# Side-chain replacements in a nanobody against acylphosphatase

The target was acylphosphatase: MINYHLLVAGRVQGVGFRWATLEIANELGLVGWVKNRADGQVEIVVQGQHAAVRTFLKRIQAGPNRWAQVDRVQVKQENLADFADFSIREGF

The starting nanobody, numbered sequentially along its chain, was: QLQLVESGGGLVQAGGSLRLSCTASGSYSYAGWFRQGPGKEREFVAYIRTSTGKTYYADSVKGRFTISRDNAKNTLYLQMNSLKSEDTAVYYCAALSYSGGPKEVWGKGTRVTVSS

All structures and outcomes described here came from computation, and none was measured by experiment.

## 1. Y30W and P102L

The variant with Y30W and P102L was predicted to bind worse than the start, which remained the baseline. Binder Y30 had rested against target W19 and hydrogen-bonded to E23, while binder P102 had touched target V15 and W67. The variant could not be placed reliably, so crowding by the larger side chains was only a possible explanation.

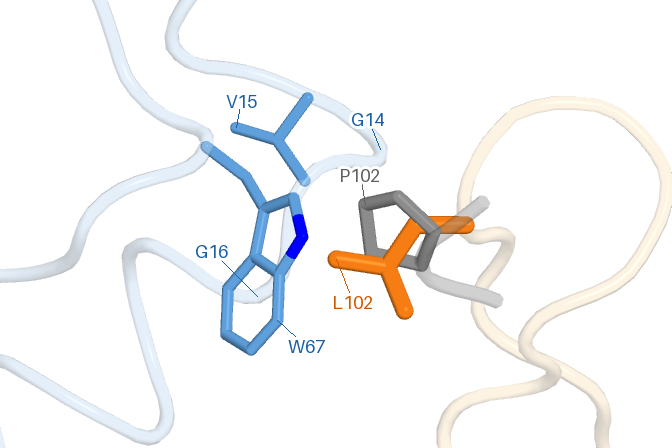
P102L is shown with the old side chain in gray, the new one in orange, and target G14, V15, G16 and W67 in blue. Dashes in these pictures mark polar contacts in a single prediction; the text follows the consensus of the predictions, so the two can differ.

## 2. K54F and E104T

Together, K54F and E104T were predicted to be neutral and were not kept. Binder E104 had formed a salt bridge with target R18. In an altered pose, T104 lost that bridge, retained packing and a hydrogen bond with target W19, and added hydrogen bonding to E23. Binder F54 reached target E90, whereas K54 had lacked a stable partner. Gains and losses may have balanced.

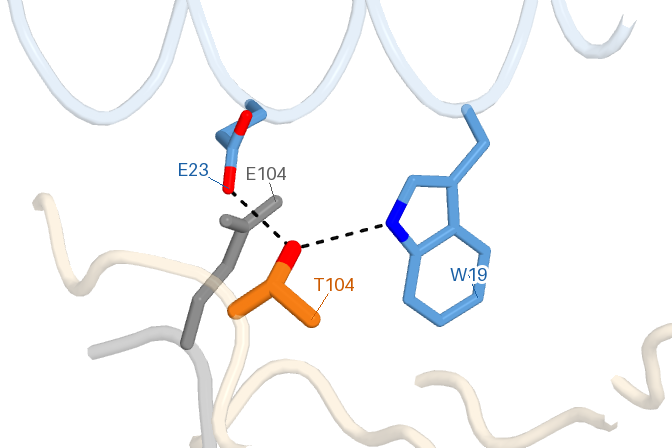
E104T is shown with target W19 and E23, with the old binder overlaid on the new pose.

## 3. K54F, S99Y and E104T

Combining K54F, S99Y and E104T left predicted binding about the same, and the baseline stood. The pose again changed, with binder T104 hydrogen-bonding to target W19 and E23. Binder positions 54 and 99 made no lasting contact before or after, which suggested that aromatic rings there had little to offer.

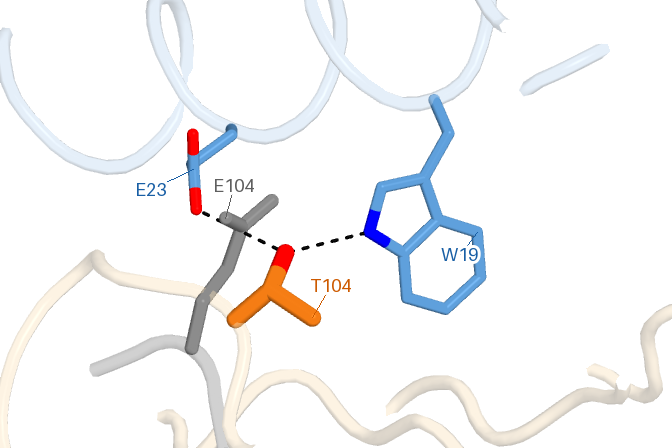
E104T appears beside target W19 and E23, with the old binder superimposed on the new pose.

## 4. R49K and L96F

With R49K and L96F, the nanobody was predicted to bind more tightly and became the baseline. Binder K49 preserved the salt bridge to target E23. Binder F96 covered target G16 and W19, as leucine had, and also reached V15. A flat ring can lie close to the exposed backbone of a glycine-containing loop, a plausible source of the gain, although neither replacement was tested alone.

Elsewhere, binder D59 gained packing and a backbone hydrogen bond with target D85, and binder Y98 hydrogen-bonded to target N65. Binder E104 stopped packing against target W19.

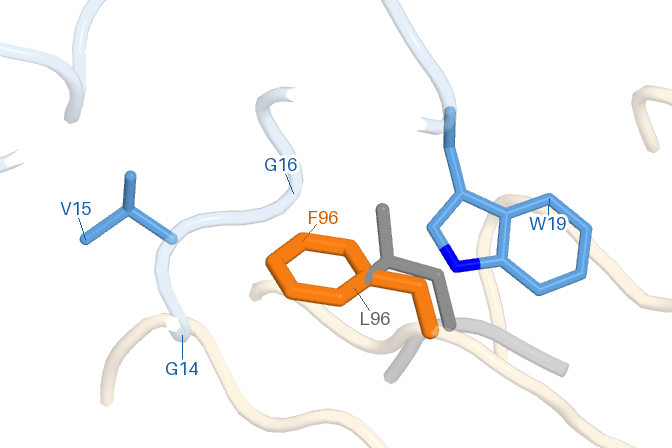
L96F is shown with target G14, V15, G16 and W19.

## 5. Y30I, Y56S and F96N

The set Y30I, Y56S and F96N was computed to be strongly unfavorable and was dropped. It removed three binder rings: Y30 from target W19 and E23, Y56 from target N26, and F96 from target V15, G16 and W19. No dependable complex emerged, but the smaller side chains probably could not cover the same surface.

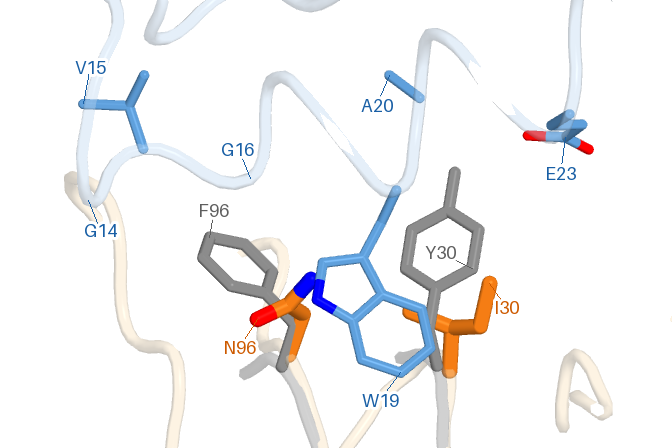
F96N and Y30I are overlaid on the baseline pose near target V15, G16, W19 and E23.

## 6. F96I, Y98F and P102Q

Much weaker binding was predicted for F96I, Y98F and P102Q, so the baseline held. Binder F96 and P102 had together covered target V15, G16, W19 and W67, and binder Y98 had hydrogen-bonded to target N65. Branched isoleucine and polar glutamine may have suited this largely nonpolar patch poorly, though the new arrangement was too uncertain to tell.

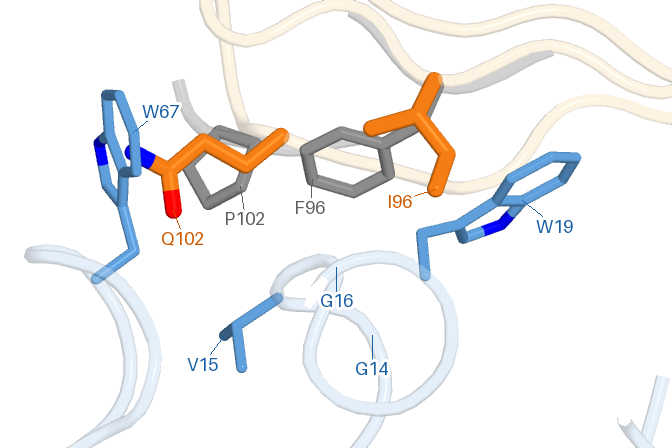
F96I and P102Q are placed on the baseline pose beside target V15, G16, W19 and W67.

## 7. Y47W and P102M

Y47W with P102M was predicted to be highly deleterious and was set aside. Binder Y47 had lain against target W19 and L22 and hydrogen-bonded to the backbone of E23, while binder P102 had met target V15 and W67. Extra bulk against the helix or the loss of proline's rigidity could have mattered, but there was no trustworthy pose to check.

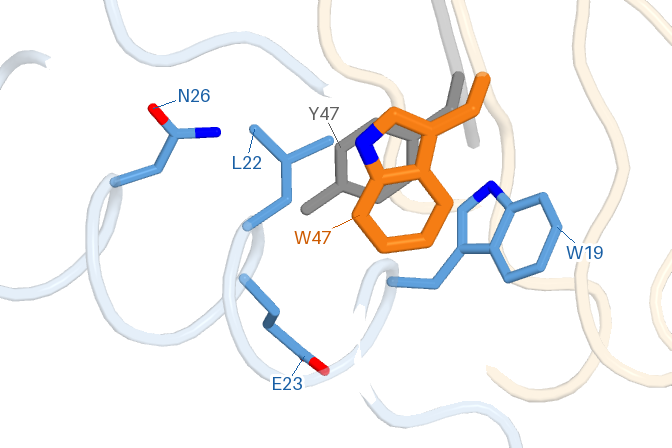
Y47W is shown with target W19, L22, E23 and N26.

## 8. F96P and E104T

The F96P and E104T variant was predicted to bind far worse and was discarded. It gave up the binder's ring against target V15, G16 and W19 and its charge opposite target R18, and its placement was unresolved. Because E104T had been tolerated on the earlier baseline, suspicion fell mainly on the proline.

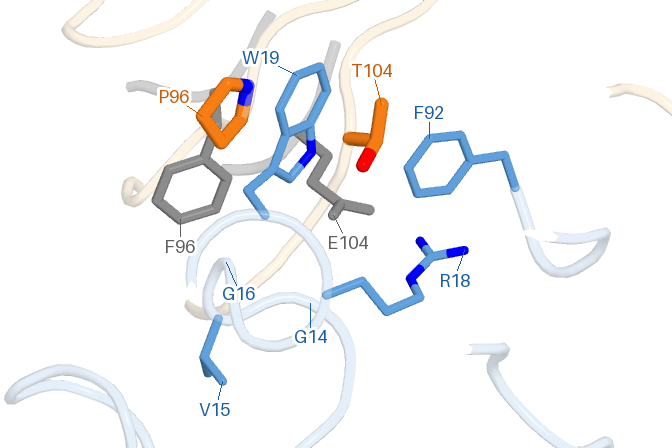
F96P and E104T are superimposed on the baseline pose with target V15, G16, R18, W19 and F92.

## 9. A31M and A94F

A31M and A94F were computed to be unfavorable as a pair and were not retained. Binder A31 had grazed target W19, whereas M31 found no consistent partner. Binder F94 still touched that tryptophan. Elsewhere, binder F44 lost target L22, binder Y98 lost its hydrogen bond to target N65, and binder D59 came near the like charge of target D85. The added bulk may have nudged the interface out of register.

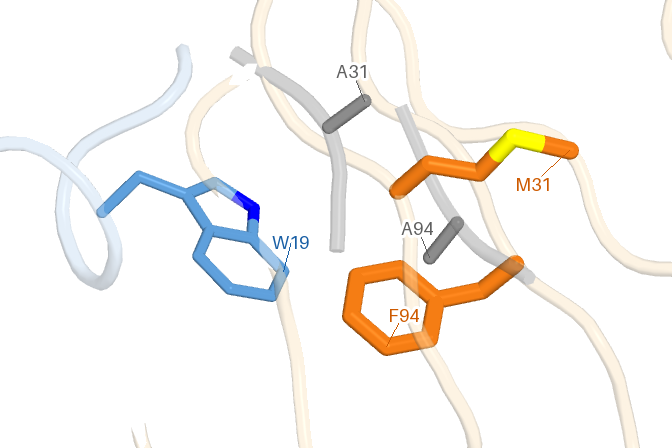
A94F and A31M are shown with target W19.

## 10. Y30R, Y47F and P102M

The replacements Y30R, Y47F and P102M were predicted to be very harmful, leaving the baseline unchanged. Both binder tyrosines had touched target W19 and hydrogen-bonded to E23, and binder P102 had adjoined target V15 and W67. Without a credible model, the cause stayed open, although every variant lacking P102 had fared poorly.

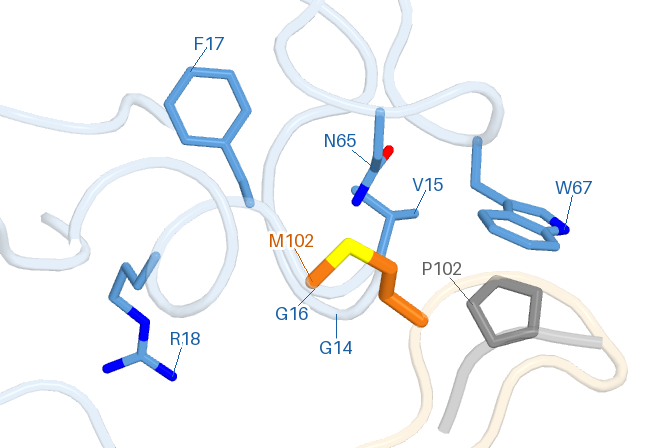
P102M is overlaid on the baseline pose among target V15, G16, R18, N65 and W67.

## 11. G32P, K49Q and Y56L

A variant carrying G32P, K49Q and Y56L was predicted to bind much more weakly and was not adopted. Glutamine removed the charge that binder K49 had paired with target E23, and leucine removed the ring beside target N26. Binder G32 had only brushed target W19, but proline there could have distorted the nanobody's strand. The new contacts could not be established.

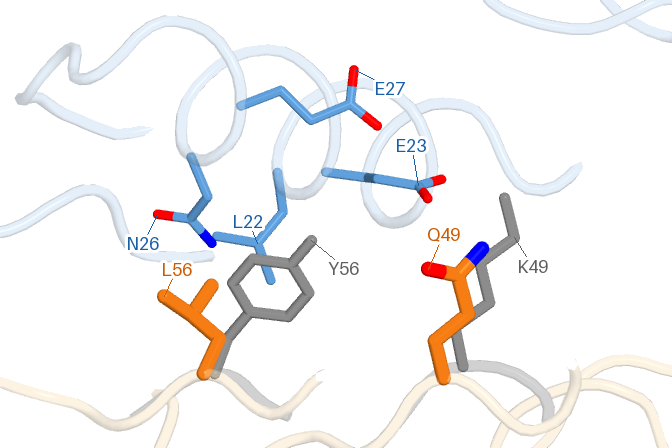
Y56L and K49Q are laid on the baseline pose near target L22, E23, N26 and E27.

## 12. F96Y and E104Y

Introducing F96Y and E104Y was computed to be very unfavorable, and the baseline stayed. No reliable binding mode was found. Binder Y104 could not reproduce the salt bridge to target R18, and binder Y96 would have brought a hydroxyl toward the nonpolar surface of target V15, G16 and W19. Either might have been responsible.

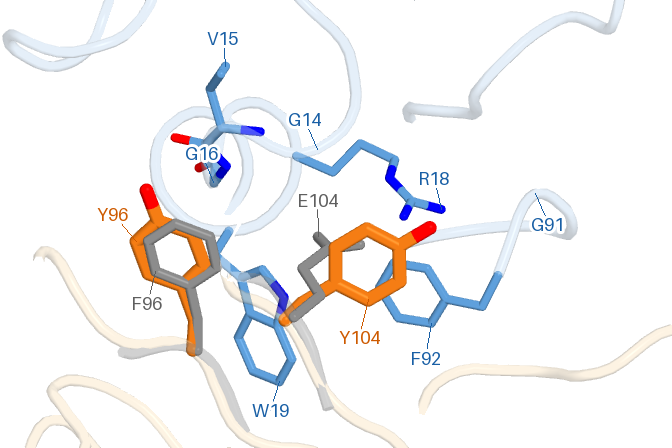
F96Y and E104Y are mapped onto the baseline pose with target V15, G16, R18, W19 and F92.

## 13. G32F and K49Y

Far worse binding was predicted with G32F and K49Y, and neither was kept. Binder G32 had sat at the edge of target W19, perhaps with no room for a ring, and tyrosine lacked the charge binder K49 had offered target E23. Both explanations remained tentative because the variant's position was uncertain.

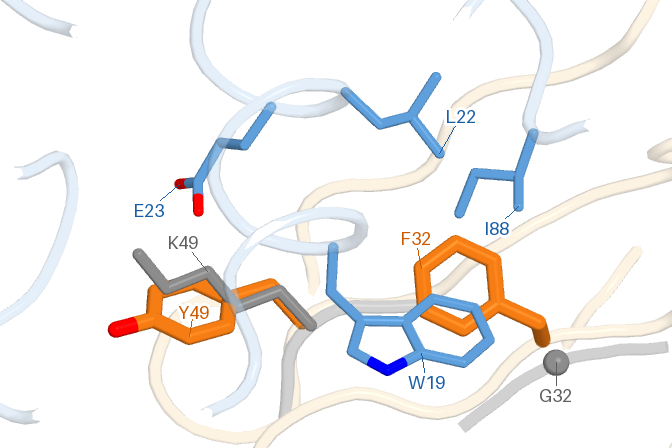
G32F and K49Y are shown with target W19, L22, E23 and I88.

## 14. S29E and Y98P

The S29E and Y98P variant was predicted to bind far better and became the baseline. Binder position 29 had no persistent target contact in either form. Binder P98 stayed against target W67 but lost tyrosine's hydrogen bond to N65. The contacts did not explain the gain; proline may have steadied the binding loop, but its effect was not separated from that of E29.

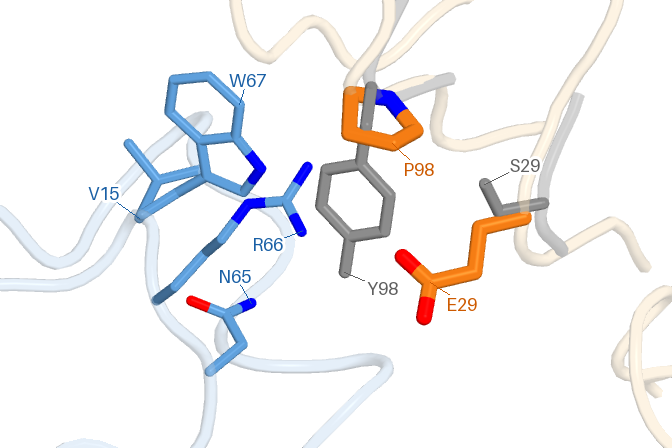
Y98P and S29E are shown with target V15, N65, R66 and W67.

## 15. Y30H and Y47D

Y30H and Y47D were predicted to be severely deleterious together, and the variant was dropped. Both binder tyrosines had leaned on target W19 and E23, with Y47 also reaching target L22. Although no convincing pose was obtained, aspartate would presumably have put a negative charge beside nonpolar side chains and a glutamate.

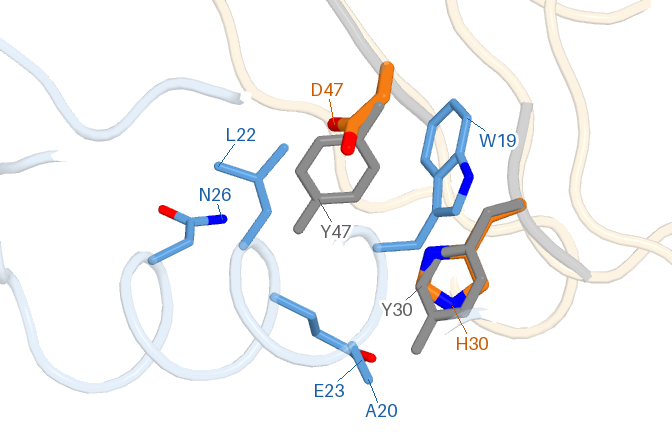
Y47D and Y30H are overlaid on the baseline pose beside target W19, L22, E23 and N26.

## 16. Y30H, Y47A and P98A

The combination of Y30H, Y47A and P98A was predicted to be beneficial, and all three entered the baseline. Binder H30 and A47 kept contact with target W19 but gave up E23, and A47 also lost target L22. Binder A98 still touched target W67, and binder Y56 gained target E23.

Smaller side chains may have let the target helix settle more comfortably. Since H30 also appeared in variant 15, aspartate was the likelier problem there. Proline at binder position 98 was evidently dispensable in this setting.

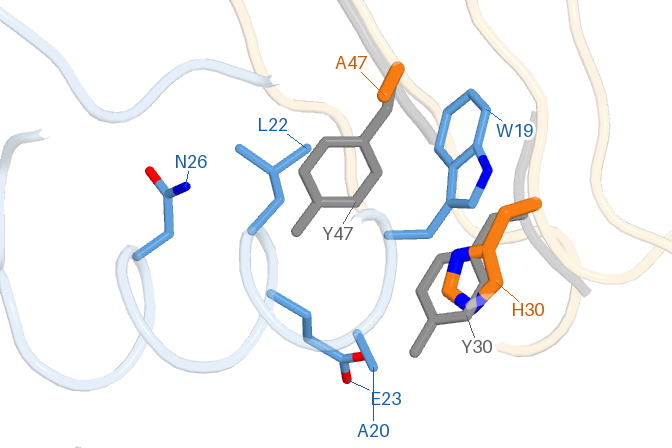
Y47A and Y30H are shown with target W19, L22, E23 and N26.

## 17. H30Y, A47Y and F96L

With H30Y, A47Y and F96L, the nanobody was predicted to bind much more weakly, so the baseline was retained. Binder Y30 regained its hydrogen bond to target E23, and binder Y47 regained target L22. However, binder L96 touched only target G16, whereas F96 had also covered V15, W19 and W67. Binder F44 lost target I88, and binder A98 lost target W67. Both tyrosines had been present in earlier baselines, and the shrunken contact pointed to F96L without isolating it.

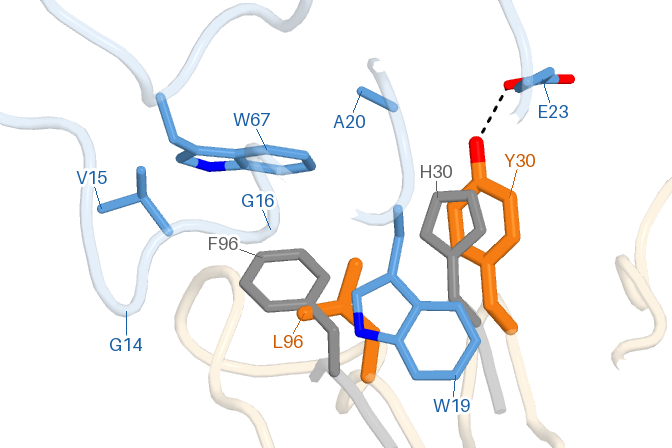
F96L and H30Y are shown with target V15, G16, W19, E23 and W67.

## 18. A47V, F96P and E104K

A47V, F96P and E104K were computed to be strongly unfavorable and were not carried forward. Binder A47 had touched target W19, binder F96 had spanned target V15, G16, W19 and W67, and binder E104 had met target G14 and R18. The complex could not be modelled with confidence, but losing the ring and setting lysine opposite arginine were both plausible costs.

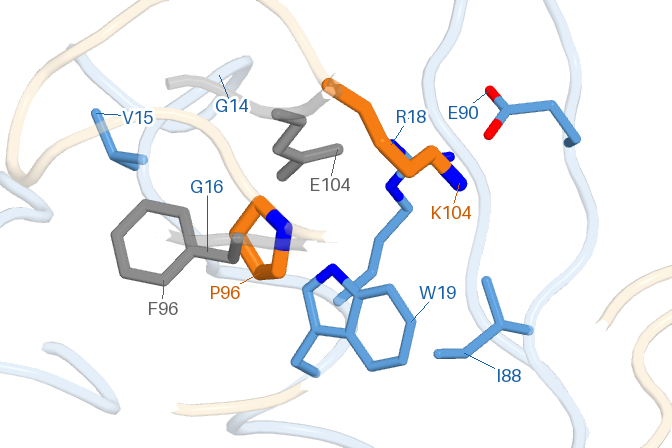
E104K and F96P are placed on the baseline pose near target G14, V15, G16, R18 and W19.

## The resulting design

Variant 16 ranked best overall and was predicted to bind far better than the start. It carried S29E, Y30H, Y47A, R49K, L96F and Y98A.

Its sequence was: QLQLVESGGGLVQAGGSLRLSCTASGSYEHAGWFRQGPGKEREFVAAIKTSTGKTYYADSVKGRFTISRDNAKNTLYLQMNSLKSEDTAVYYCAAFSASGGPKEVWGKGTRVTVSS

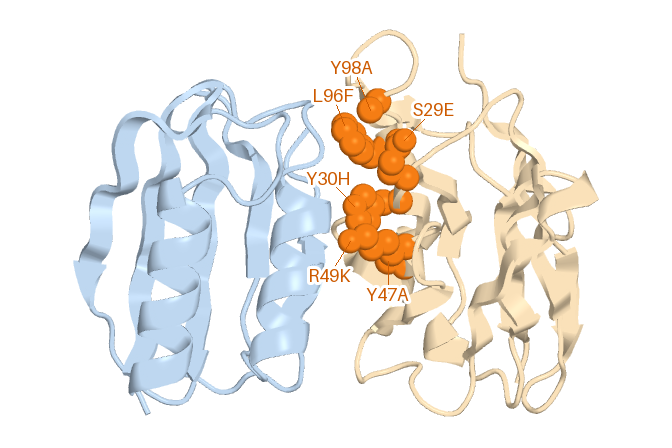
The whole final complex is shown with the target in pale blue, the binder in pale orange, and side chains that differ from the start as orange spheres.

## What this target wants from a binder

The predictions favored close packing around target W19, supplied by binder H30, F34, A47, A94 and F96. Phenylalanine was preferred at binder position 96, where it also reached target V15, G16 and W67. Beside it, they favored compact residues against target W67: alanine or proline at binder position 98 and proline at 102.

Around this core, the favored design set positive binder K49 opposite target E23 and negative binder E104 opposite target R18, although threonine at 104 was tolerated in another pose. Aromatic binder F44 and Y56 covered target L22 and nearby surface, while binder D59, R42 and W106 met the target's C-terminal stretch.

The predictions disfavored variants with added bulk at binder positions 31, 32 and 94, aspartate or tryptophan at 47, no positive charge at 49, or any replacement of F96 or P102. Because replacements always came in groups, these preferences were inferences. Overall, fit appeared to matter more than keeping every hydrogen bond.